The binder covers a largely hydrophobic surface on a DUF4158 domain-containing protein from Hyphomicrobiales, where helices meet a loop rich in aromatic side chains.

Target sequence: MGLRVSLEALTGEWSLSFADIDFLNVKAAGSRLGLAVQLKFFAAYGYFCAAAEAPDEAVSYLAEQLGV

The starting design is an antibody Fv: VH: QVQLLESGGKLVKPGGSLRLSCAASGFTFSDYFMIWIRQAPGKGLEWISYITKLGDVKIYADSLMGRFTISRDNAKNSLYLQMNSLRTEDTAVYYCARRYISISTSSGDIKIYSHWGQGTLVTVSS VL: DIVMTQSPLSLPVTPGEPASISCRSSQSLLFLLGYNFAEWYLQKPGQSPQLLIYLASNRASGVPDRFSGSGSGTDFTLKISRVEAEDAGVYYCMQIIHGLRTFGGGTKVEIK

Backbone model:
């Protein structure tokens, strides 16, 4: 179970722009979600996510936006 | 124009408590995550704590967990550090700092901005 | 914890001469998008620290071009091509990979 993320933070910090999606879609399908998680985590917290820290709500939200 | 001003540092006896404040001006405070860093006299820099833009995630250095609490009030443009059970080893200048990270996936650029306040001295002595 | 080891601890320099400071991390700082997540700070006497270099090699705004950062993975170097009097102070490297942020022990640059 990872860090908790509020509903307000989900939309404010974990939304993918069109440029983000275009960038991620040129990556291998198996790595898109992990890369998206690290990009947004770094922007929000200023360091990189350990596996145990990944916020479940944020990972699900990113997966939904990427269609995975 | 950007200004971070720490206050509240003073002489406190061991076991005491103290609350530090950091007043922000000249920028949109809620856009930045905030950090406390300290420096013992004649020593190096030590990272203490982070708080997210909305205050919903707080991270502490392991050695200080449970004694210090970081908080922010975005309506008042203020950052706080509540320090309890103070020890002589907590004697230091305490700095607040703001950080902003810009990632452009279209260009691949990452830009990092960091600005520190002037510090406030906490002395823990009997 | 990622340990950041700086050398030398003290560096006396004659004005106009070059200076070089080394920082070694206990783990690789090379990661997202091929960047190295190391920073360099200067604390001048009586002042708060200021960011000099981010992502190992990018100068922060307002930092003179005599400062340059280099290195990859675990080994990083800050160079000052021609030291000026106002460059005196303590230089720190820092990693931003791990949430438990850690600074190097510092390198004191003194003008002879």
């Amino acid at each position: 179970m990872g860090l908790r993320v509020s509903l307000e933070a989900l939309t404010g910090e974990w939304s993918l722009s069109f440029a983000d999606i275009d960038f991620l879609n040129v990556k291998a399908a198996g790595s898109r979600l992990g890369l998206a998680v690290q990009l947004k985590f770094f922007a929000a917290y200023g360091y990189f996510c350990a596996a145990a820290e990944a916020p479940d709500e944020a990972v699900s939200y990113l997966a939904e936006q990427l269609g995975v | 124009q950007v200004q971070l001003l720490e206050s509240g540092g003073k002489l406190v006896k061991p076991g005491g408590s103290l609350r530090l404040s950091c007043a922000a001006s000249g920028f949109t405070f809620s856009d930045y995550f905030m950090i406390w860093i300290r420096q013992a006299p004649g020593k190096g820099l030590e990272w203490i704590s982070y708080i997210t833009k909305l205050g919903d995630v707080k991270i502490y250095a392991d050695s200080l967990m449970g004694r210090f609490t970081i908080s922010r009030d975005n309506a008042k443009n203020s950052l706080y550090l509540q320090m309890n059970s103070l020890r002589t080893e907590d004697t230091a200048v305490y700095y607040c700092a703001r950080r902003y990270i810009s990632i452009s996936t279209s260009s691949g650029d990452i830009k990092i901005y960091s600005h520190w306040g002037q510090g406030t001295l906490v002395t823990v002595s009997s | 914890d990622i340990v950041m080891t700086q050398s030398p601890l003290s560096l006396p320099v004659t004005p106009g001469e070059p200076a070089s400071i080394s920082c070694r991390s206990s783990q690789s700082l090379l990661f997202l998008l091929g960047y190295n997540f190391a920073e360099w700070y200067l604390q001048k006497p009586g002042q708060s620290p200021q960011l000099l270099i981010y992502l190992a090699s990018n100068r922060a705004s307002g930092v003179p071009d005599r400062f340059s950062g280099s290195g990859s993975g675990t080994d990083f170097t800050l160079k000052i091509s021609r030291v000026e009097a106002e460059d005196a102070g303590v230089y720190y490297c820092m990693q931003i990979i791990h949430g438990l942020r850690t600074f190097g022990g510092g390198t004191k640059v003194e003008i002879k």

Binder residues are marked HC (heavy chain) or LC (light chain), and unmarked residues are the target's. Numbering is sequential along each chain. All structures and binding effects are computed predictions, with no experimental measurements behind them.

## Variant 1

Q: What does LC F31M do in CDR-L1?

A: It is predicted to weaken binding, so the starting design remains the running best. Phenylalanine rests against Gln38 and Phe48, whereas the flexible methionine keeps only Phe48. Among other shifts, HC Thr105 loses its hydrogen bond to the Asp20 backbone, so the cost may be partly indirect.

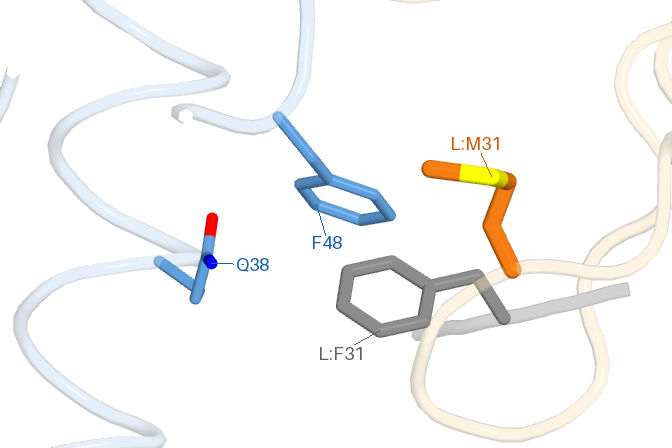
LC F31M beside Gln38 and Phe48, with the old side chain gray, the new one orange and target residues blue. Only one of the repeated predictions is pictured each time, with dashes for its possible hydrogen bonds; the discussion ignores those that don't recur across predictions.

## Variant 2

Q: How does HC D56N in CDR-H2 fare with HC T105G in CDR-H3?

A: Weaker binding is predicted, and both are dropped. HC Asp56 hydrogen-bonds to Ser6, but asparagine finds no lasting partner. HC Thr105 hydrogen-bonds to Ala19 and Asp20 and leans on Phe23, while glycine, lacking a side chain, only grazes Ala19 and Phe23. Either loss could be responsible.

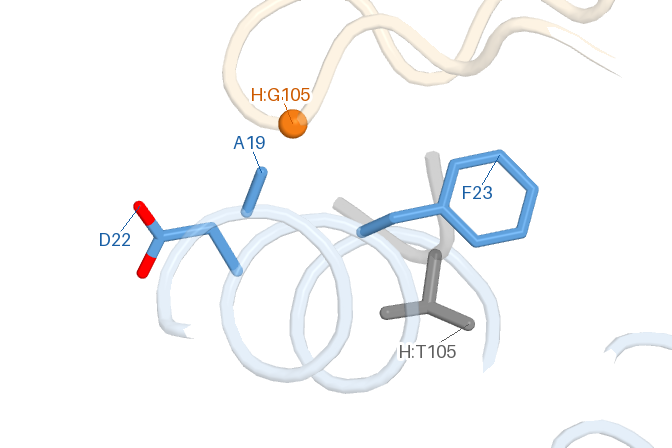
HC T105G near Ala19, Asp22 and Phe23, with the old binder overlaid on the new pose.

## Variant 3

Q: What comes of combining HC K53R, HC D56E, HC I101V and LC H98Q?

A: The set is predicted to strengthen binding and becomes the running best. In CDR-H2, HC Arg53 keeps lysine's salt bridge to Glu13 and adds hydrogen bonds to the Ala43 and Ala44 backbone, as suits arginine's multiple donors. HC Glu56 trades the bonds to Ser6 for packing against Tyr45. In CDR-H3, HC Val101 keeps Phe42 but loses Gly46, while LC Gln98 in CDR-L3 brushes Tyr47 as histidine does. The arginine is a plausible contributor, but no mutation is isolated.

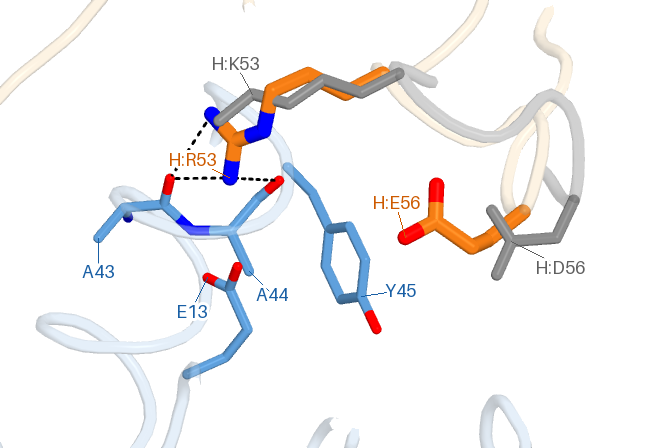
HC K53R and HC D56E near Glu13, Ala43, Ala44 and Tyr45, with the old binder overlaid on the new pose.

## Variant 4

Q: What does LC F31M do on this background?

A: Predicted binding is about unchanged, and the mutation is not kept. Methionine again holds Phe48 and gives up Gln38, but now nothing shifts elsewhere. This suggests that the Gln38 contact itself matters little.

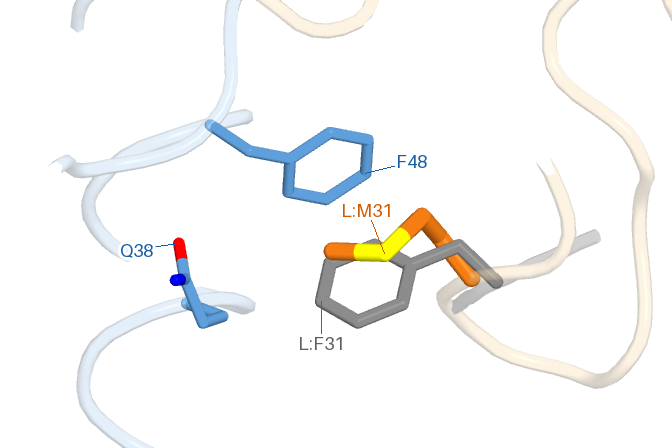
LC F31M beside Gln38 and Phe48.

## Variant 5

Q: What happens with HC F33Q in CDR-H1?

A: The mutation is predicted to weaken binding and is discarded. The ring lies across Ala44, Tyr45 and Gly46. Glutamine keeps Tyr45 and hydrogen-bonds to the Ala44 backbone, which may not repay the cost of burying a polar amide.

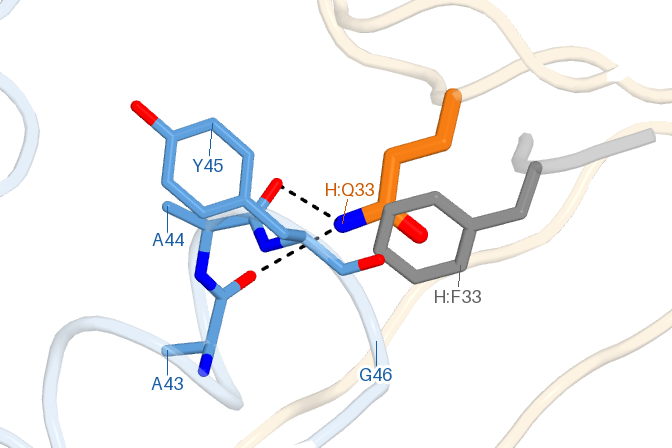
HC F33Q beside Ala43, Ala44, Tyr45 and Gly46.

## Variant 6

Q: How about HC T52S in CDR-H2 with LC F37L in CDR-L1?

A: Predicted binding weakens greatly, and the running best stands. Beforehand, HC Thr52 touches Tyr45, and LC Phe37 sits against Phe42 and Phe48. The variant cannot be placed reliably on the target, so its contacts offer no explanation.

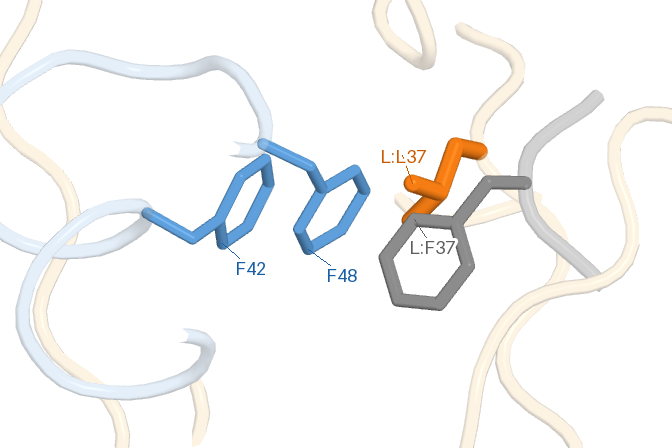
LC F37L with Phe42 and Phe48.

## Variant 7

Q: What does LC F37L do alone?

A: It is predicted to weaken binding sharply and is not kept. Leucine reaches Phe48 but not Phe42. LC Leu32 also loses Leu39, and HC Thr105 loses Phe23 and its bond to the Asp20 backbone. The ring seems to support a wider area of packing, and its removal could account for the previous result.

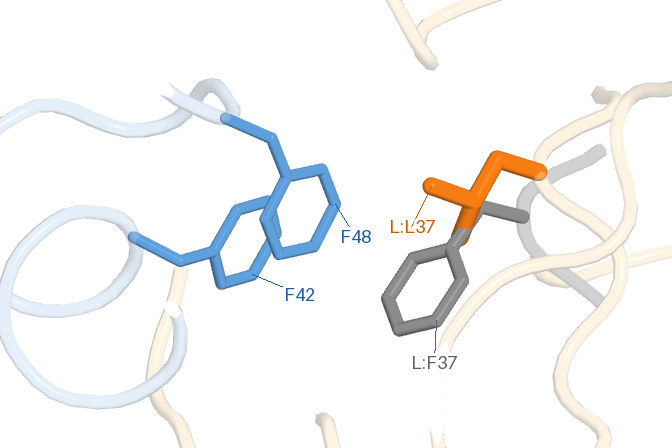
LC F37L beside Phe42 and Phe48.

## Variant 8

Q: And if HC T52S is paired with HC F33L?

A: Binding is predicted to stay about level, and neither is adopted. Both smaller residues still touch Tyr45. HC Leu33 gives up Ala44 and Gly46, while gains elsewhere include a hydrogen bond from HC Glu56 to Tyr45. Compared with glutamine, leucine hints that hydrophobicity matters more than a ring at HC position 33.

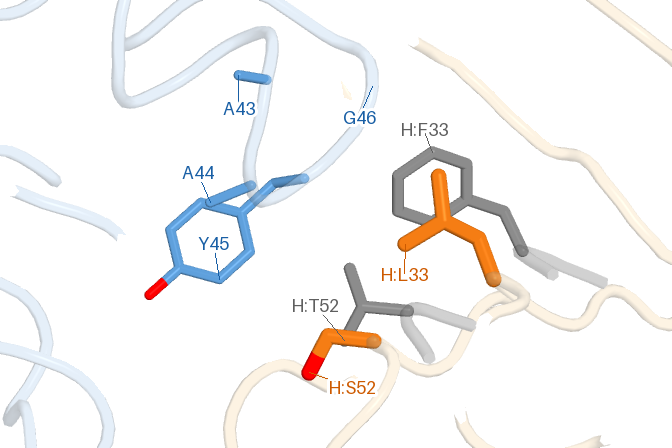
HC F33L and HC T52S near Ala43, Ala44, Tyr45 and Gly46.

## Variant 9

Q: What follows from HC I103F in CDR-H3 plus LC I97K in CDR-L3?

A: Much weaker binding is predicted, so both are dropped. HC Ile103 fits against Leu39, Phe42 and Ala43, whereas the bulkier ring meets Phe23 and Leu39. LC Ile97 packs against Phe48 and shares a backbone hydrogen bond with it, but lysine merely skims Tyr47 and Phe48. Crowding, a charge on a hydrophobic patch, or both may be to blame.

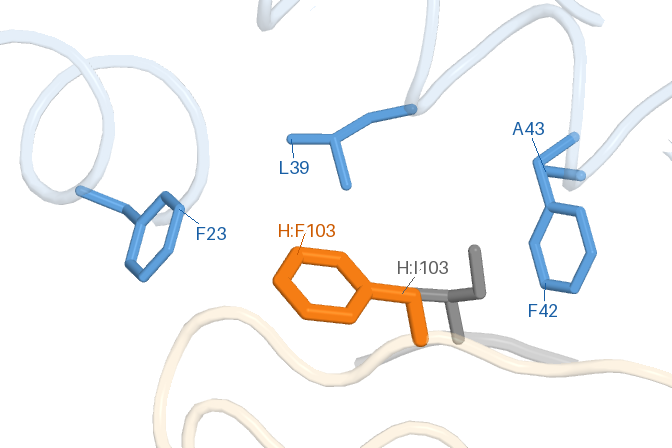
HC I103F among Phe23, Leu39, Phe42 and Ala43.

## Variant 10

Q: How do LC L32I and LC F37M fare together in CDR-L1?

A: They are predicted to weaken binding substantially and are set aside. At LC position 32, the differently branched isoleucine exchanges Leu39 and Phe48 for Leu35 and Gln38. LC Met37 still reaches Phe42 and Phe48, but HC Thr105 loses Phe23 and its bond to the Asp20 backbone. This pairing cannot separate the two effects.

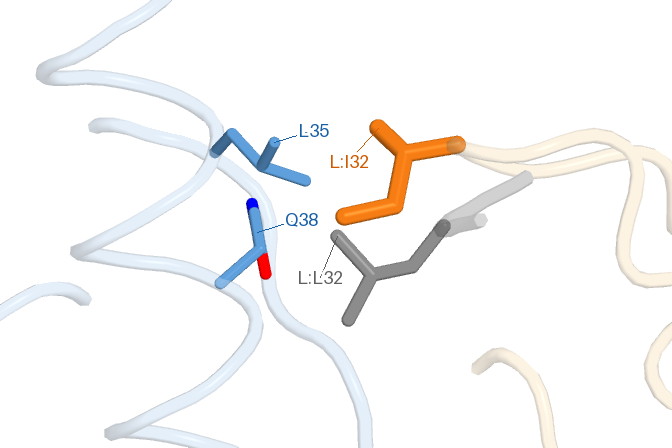
LC L32I near Leu35 and Gln38, with the old binder overlaid on the new pose.

## Variant 11

Q: What is the effect of HC E56G, HC V57I, LC F31K and LC I96A?

A: Predicted binding holds roughly steady, and none is carried forward. HC Gly56 loses Tyr45, while HC Ile57 preserves valine's contacts with Leu3, Tyr45 and Tyr47. LC Lys31 keeps Phe48 but not Gln38, and LC Ala96 in CDR-L3 sheds only glancing contacts. The lost contacts look dispensable, though opposing effects could cancel.

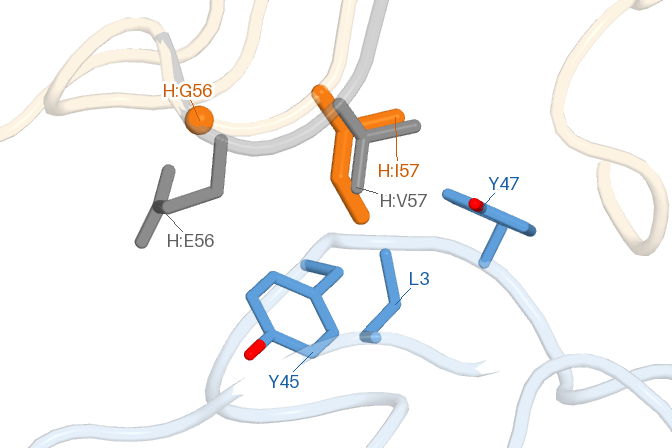
HC V57I and HC E56G near Leu3, Tyr45 and Tyr47.

## Variant 12

Q: What does LC F31K do by itself?

A: No real change in binding is predicted, so phenylalanine stays. Lysine loses Gln38 but still lies against Phe48, probably through its hydrocarbon stem. On this background, the position does not appear to need a ring.

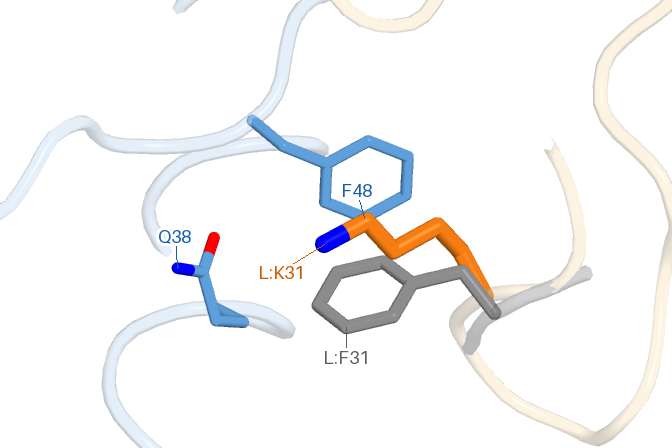
LC F31K beside Gln38 and Phe48.

## Variant 13

Q: What about LC F37M by itself?

A: It is predicted to weaken binding greatly and is rejected. Methionine touches both Phe42 and Phe48, as phenylalanine does. Yet LC Leu32 loses Leu39 and Phe48, and HC Thr105 loses its bond to the Asp20 backbone. Together with the leucine result, this suggests that the ring's flat, rigid shape matters beyond its hydrophobicity.

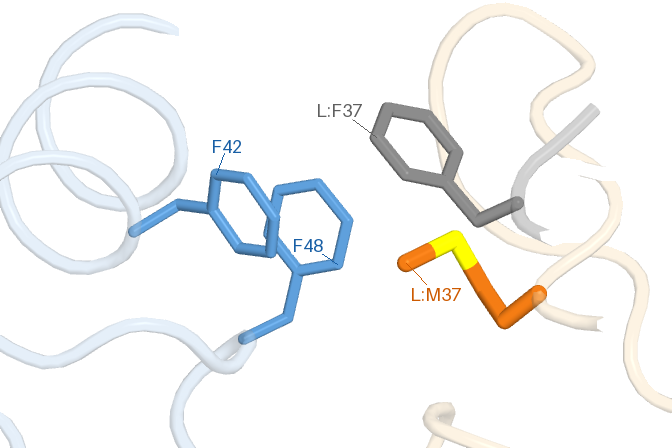
LC F37M beside Phe42 and Phe48.

## Variant 14

Q: What happens with HC G55S in CDR-H2?

A: Stronger binding is predicted, making this the running best. Neither glycine nor serine makes lasting contact with the target, so contacts do not explain the gain. Serine might restrict the loop's flexibility.

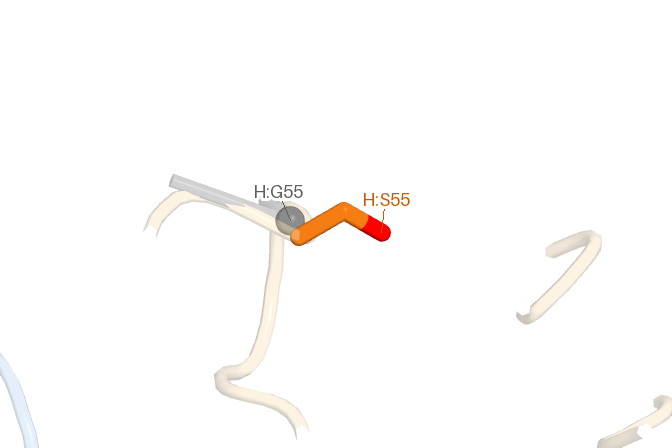
HC G55S, with no target residue near enough to draw.

## Variant 15

Q: How does LC Y35K in CDR-L1 fare with LC R101Q in CDR-L3?

A: The pair is predicted to strengthen binding and is kept. LC position 35 has no stable target contact before or after. LC Arg101 hydrogen-bonds to the backbone of Gly46, a residue that glutamine only grazes. Elsewhere, HC Ile103 gains Ala43 and HC Ile110 gains Phe42, while HC Val57 loses Tyr45. Closer CDR-H3 packing may outweigh the losses, but neither mutation can be credited alone.

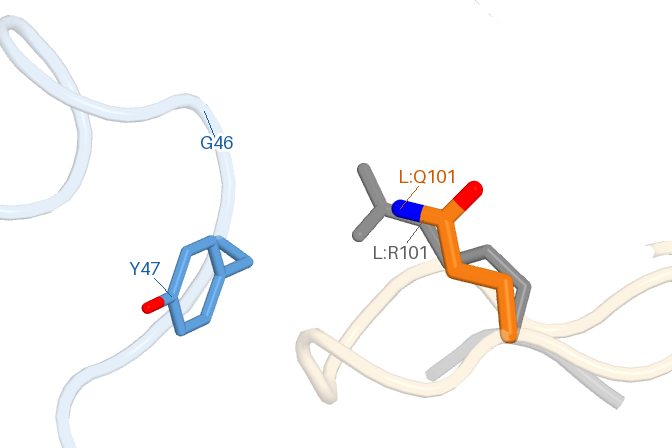
LC R101Q near Gly46 and Tyr47.

## The overall best and what the target wants

Variant 15 is the overall best, with a confidently modelled interface and far stronger predicted binding than the start. It carries HC K53R, HC G55S, HC D56E, HC I101V, LC Y35K, LC H98Q and LC R101Q.

Final sequence: VH: QVQLLESGGKLVKPGGSLRLSCAASGFTFSDYFMIWIRQAPGKGLEWISYITRLSEVKIYADSLMGRFTISRDNAKNSLYLQMNSLRTEDTAVYYCARRYVSISTSSGDIKIYSHWGQGTLVTVSS VL: DIVMTQSPLSLPVTPGEPASISCRSSQSLLFLLGKNFAEWYLQKPGQSPQLLIYLASNRASGVPDRFSGSGSGTDFTLKISRVEAEDAGVYYCMQIIQGLQTFGGGTKVEIK

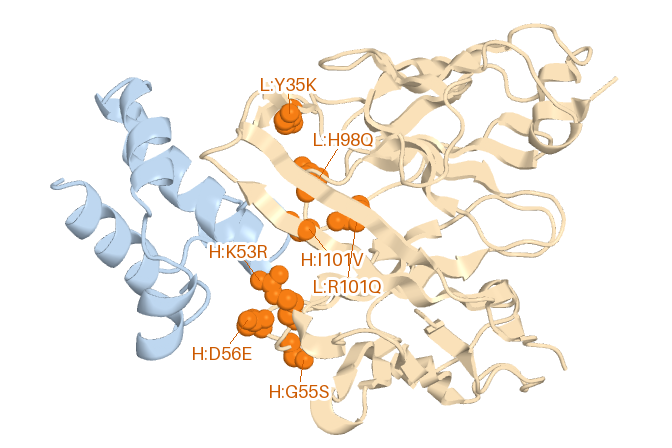
The final complex, with the target pale blue, the binder pale orange and side chains that differ from the start as orange spheres.

The predictions favor hydrophobic cover over Leu39, Phe42 and Phe48, most clearly through phenylalanine at LC position 37. Around it sit the aliphatic LC Leu32, LC Ile97 and HC Ile103, each changed only in combination. Near Tyr45, they favor a hydrophobic residue at HC position 33.

The favored design also makes hydrogen bonds from HC Arg53 to the Ala43 and Ala44 backbone, and from HC Thr105 to Asp20. Loss of the bond to the Asp20 backbone repeatedly accompanies weaker predicted binding. HC Ser55 and the pair LC Lys35 and LC Gln101 are favored despite little direct contact, while LC position 31 tolerates substitution in some backgrounds.

The predictions argue against leucine or methionine at LC position 37, glutamine at HC position 33, HC D56N with HC T105G, and HC I103F with LC I97K.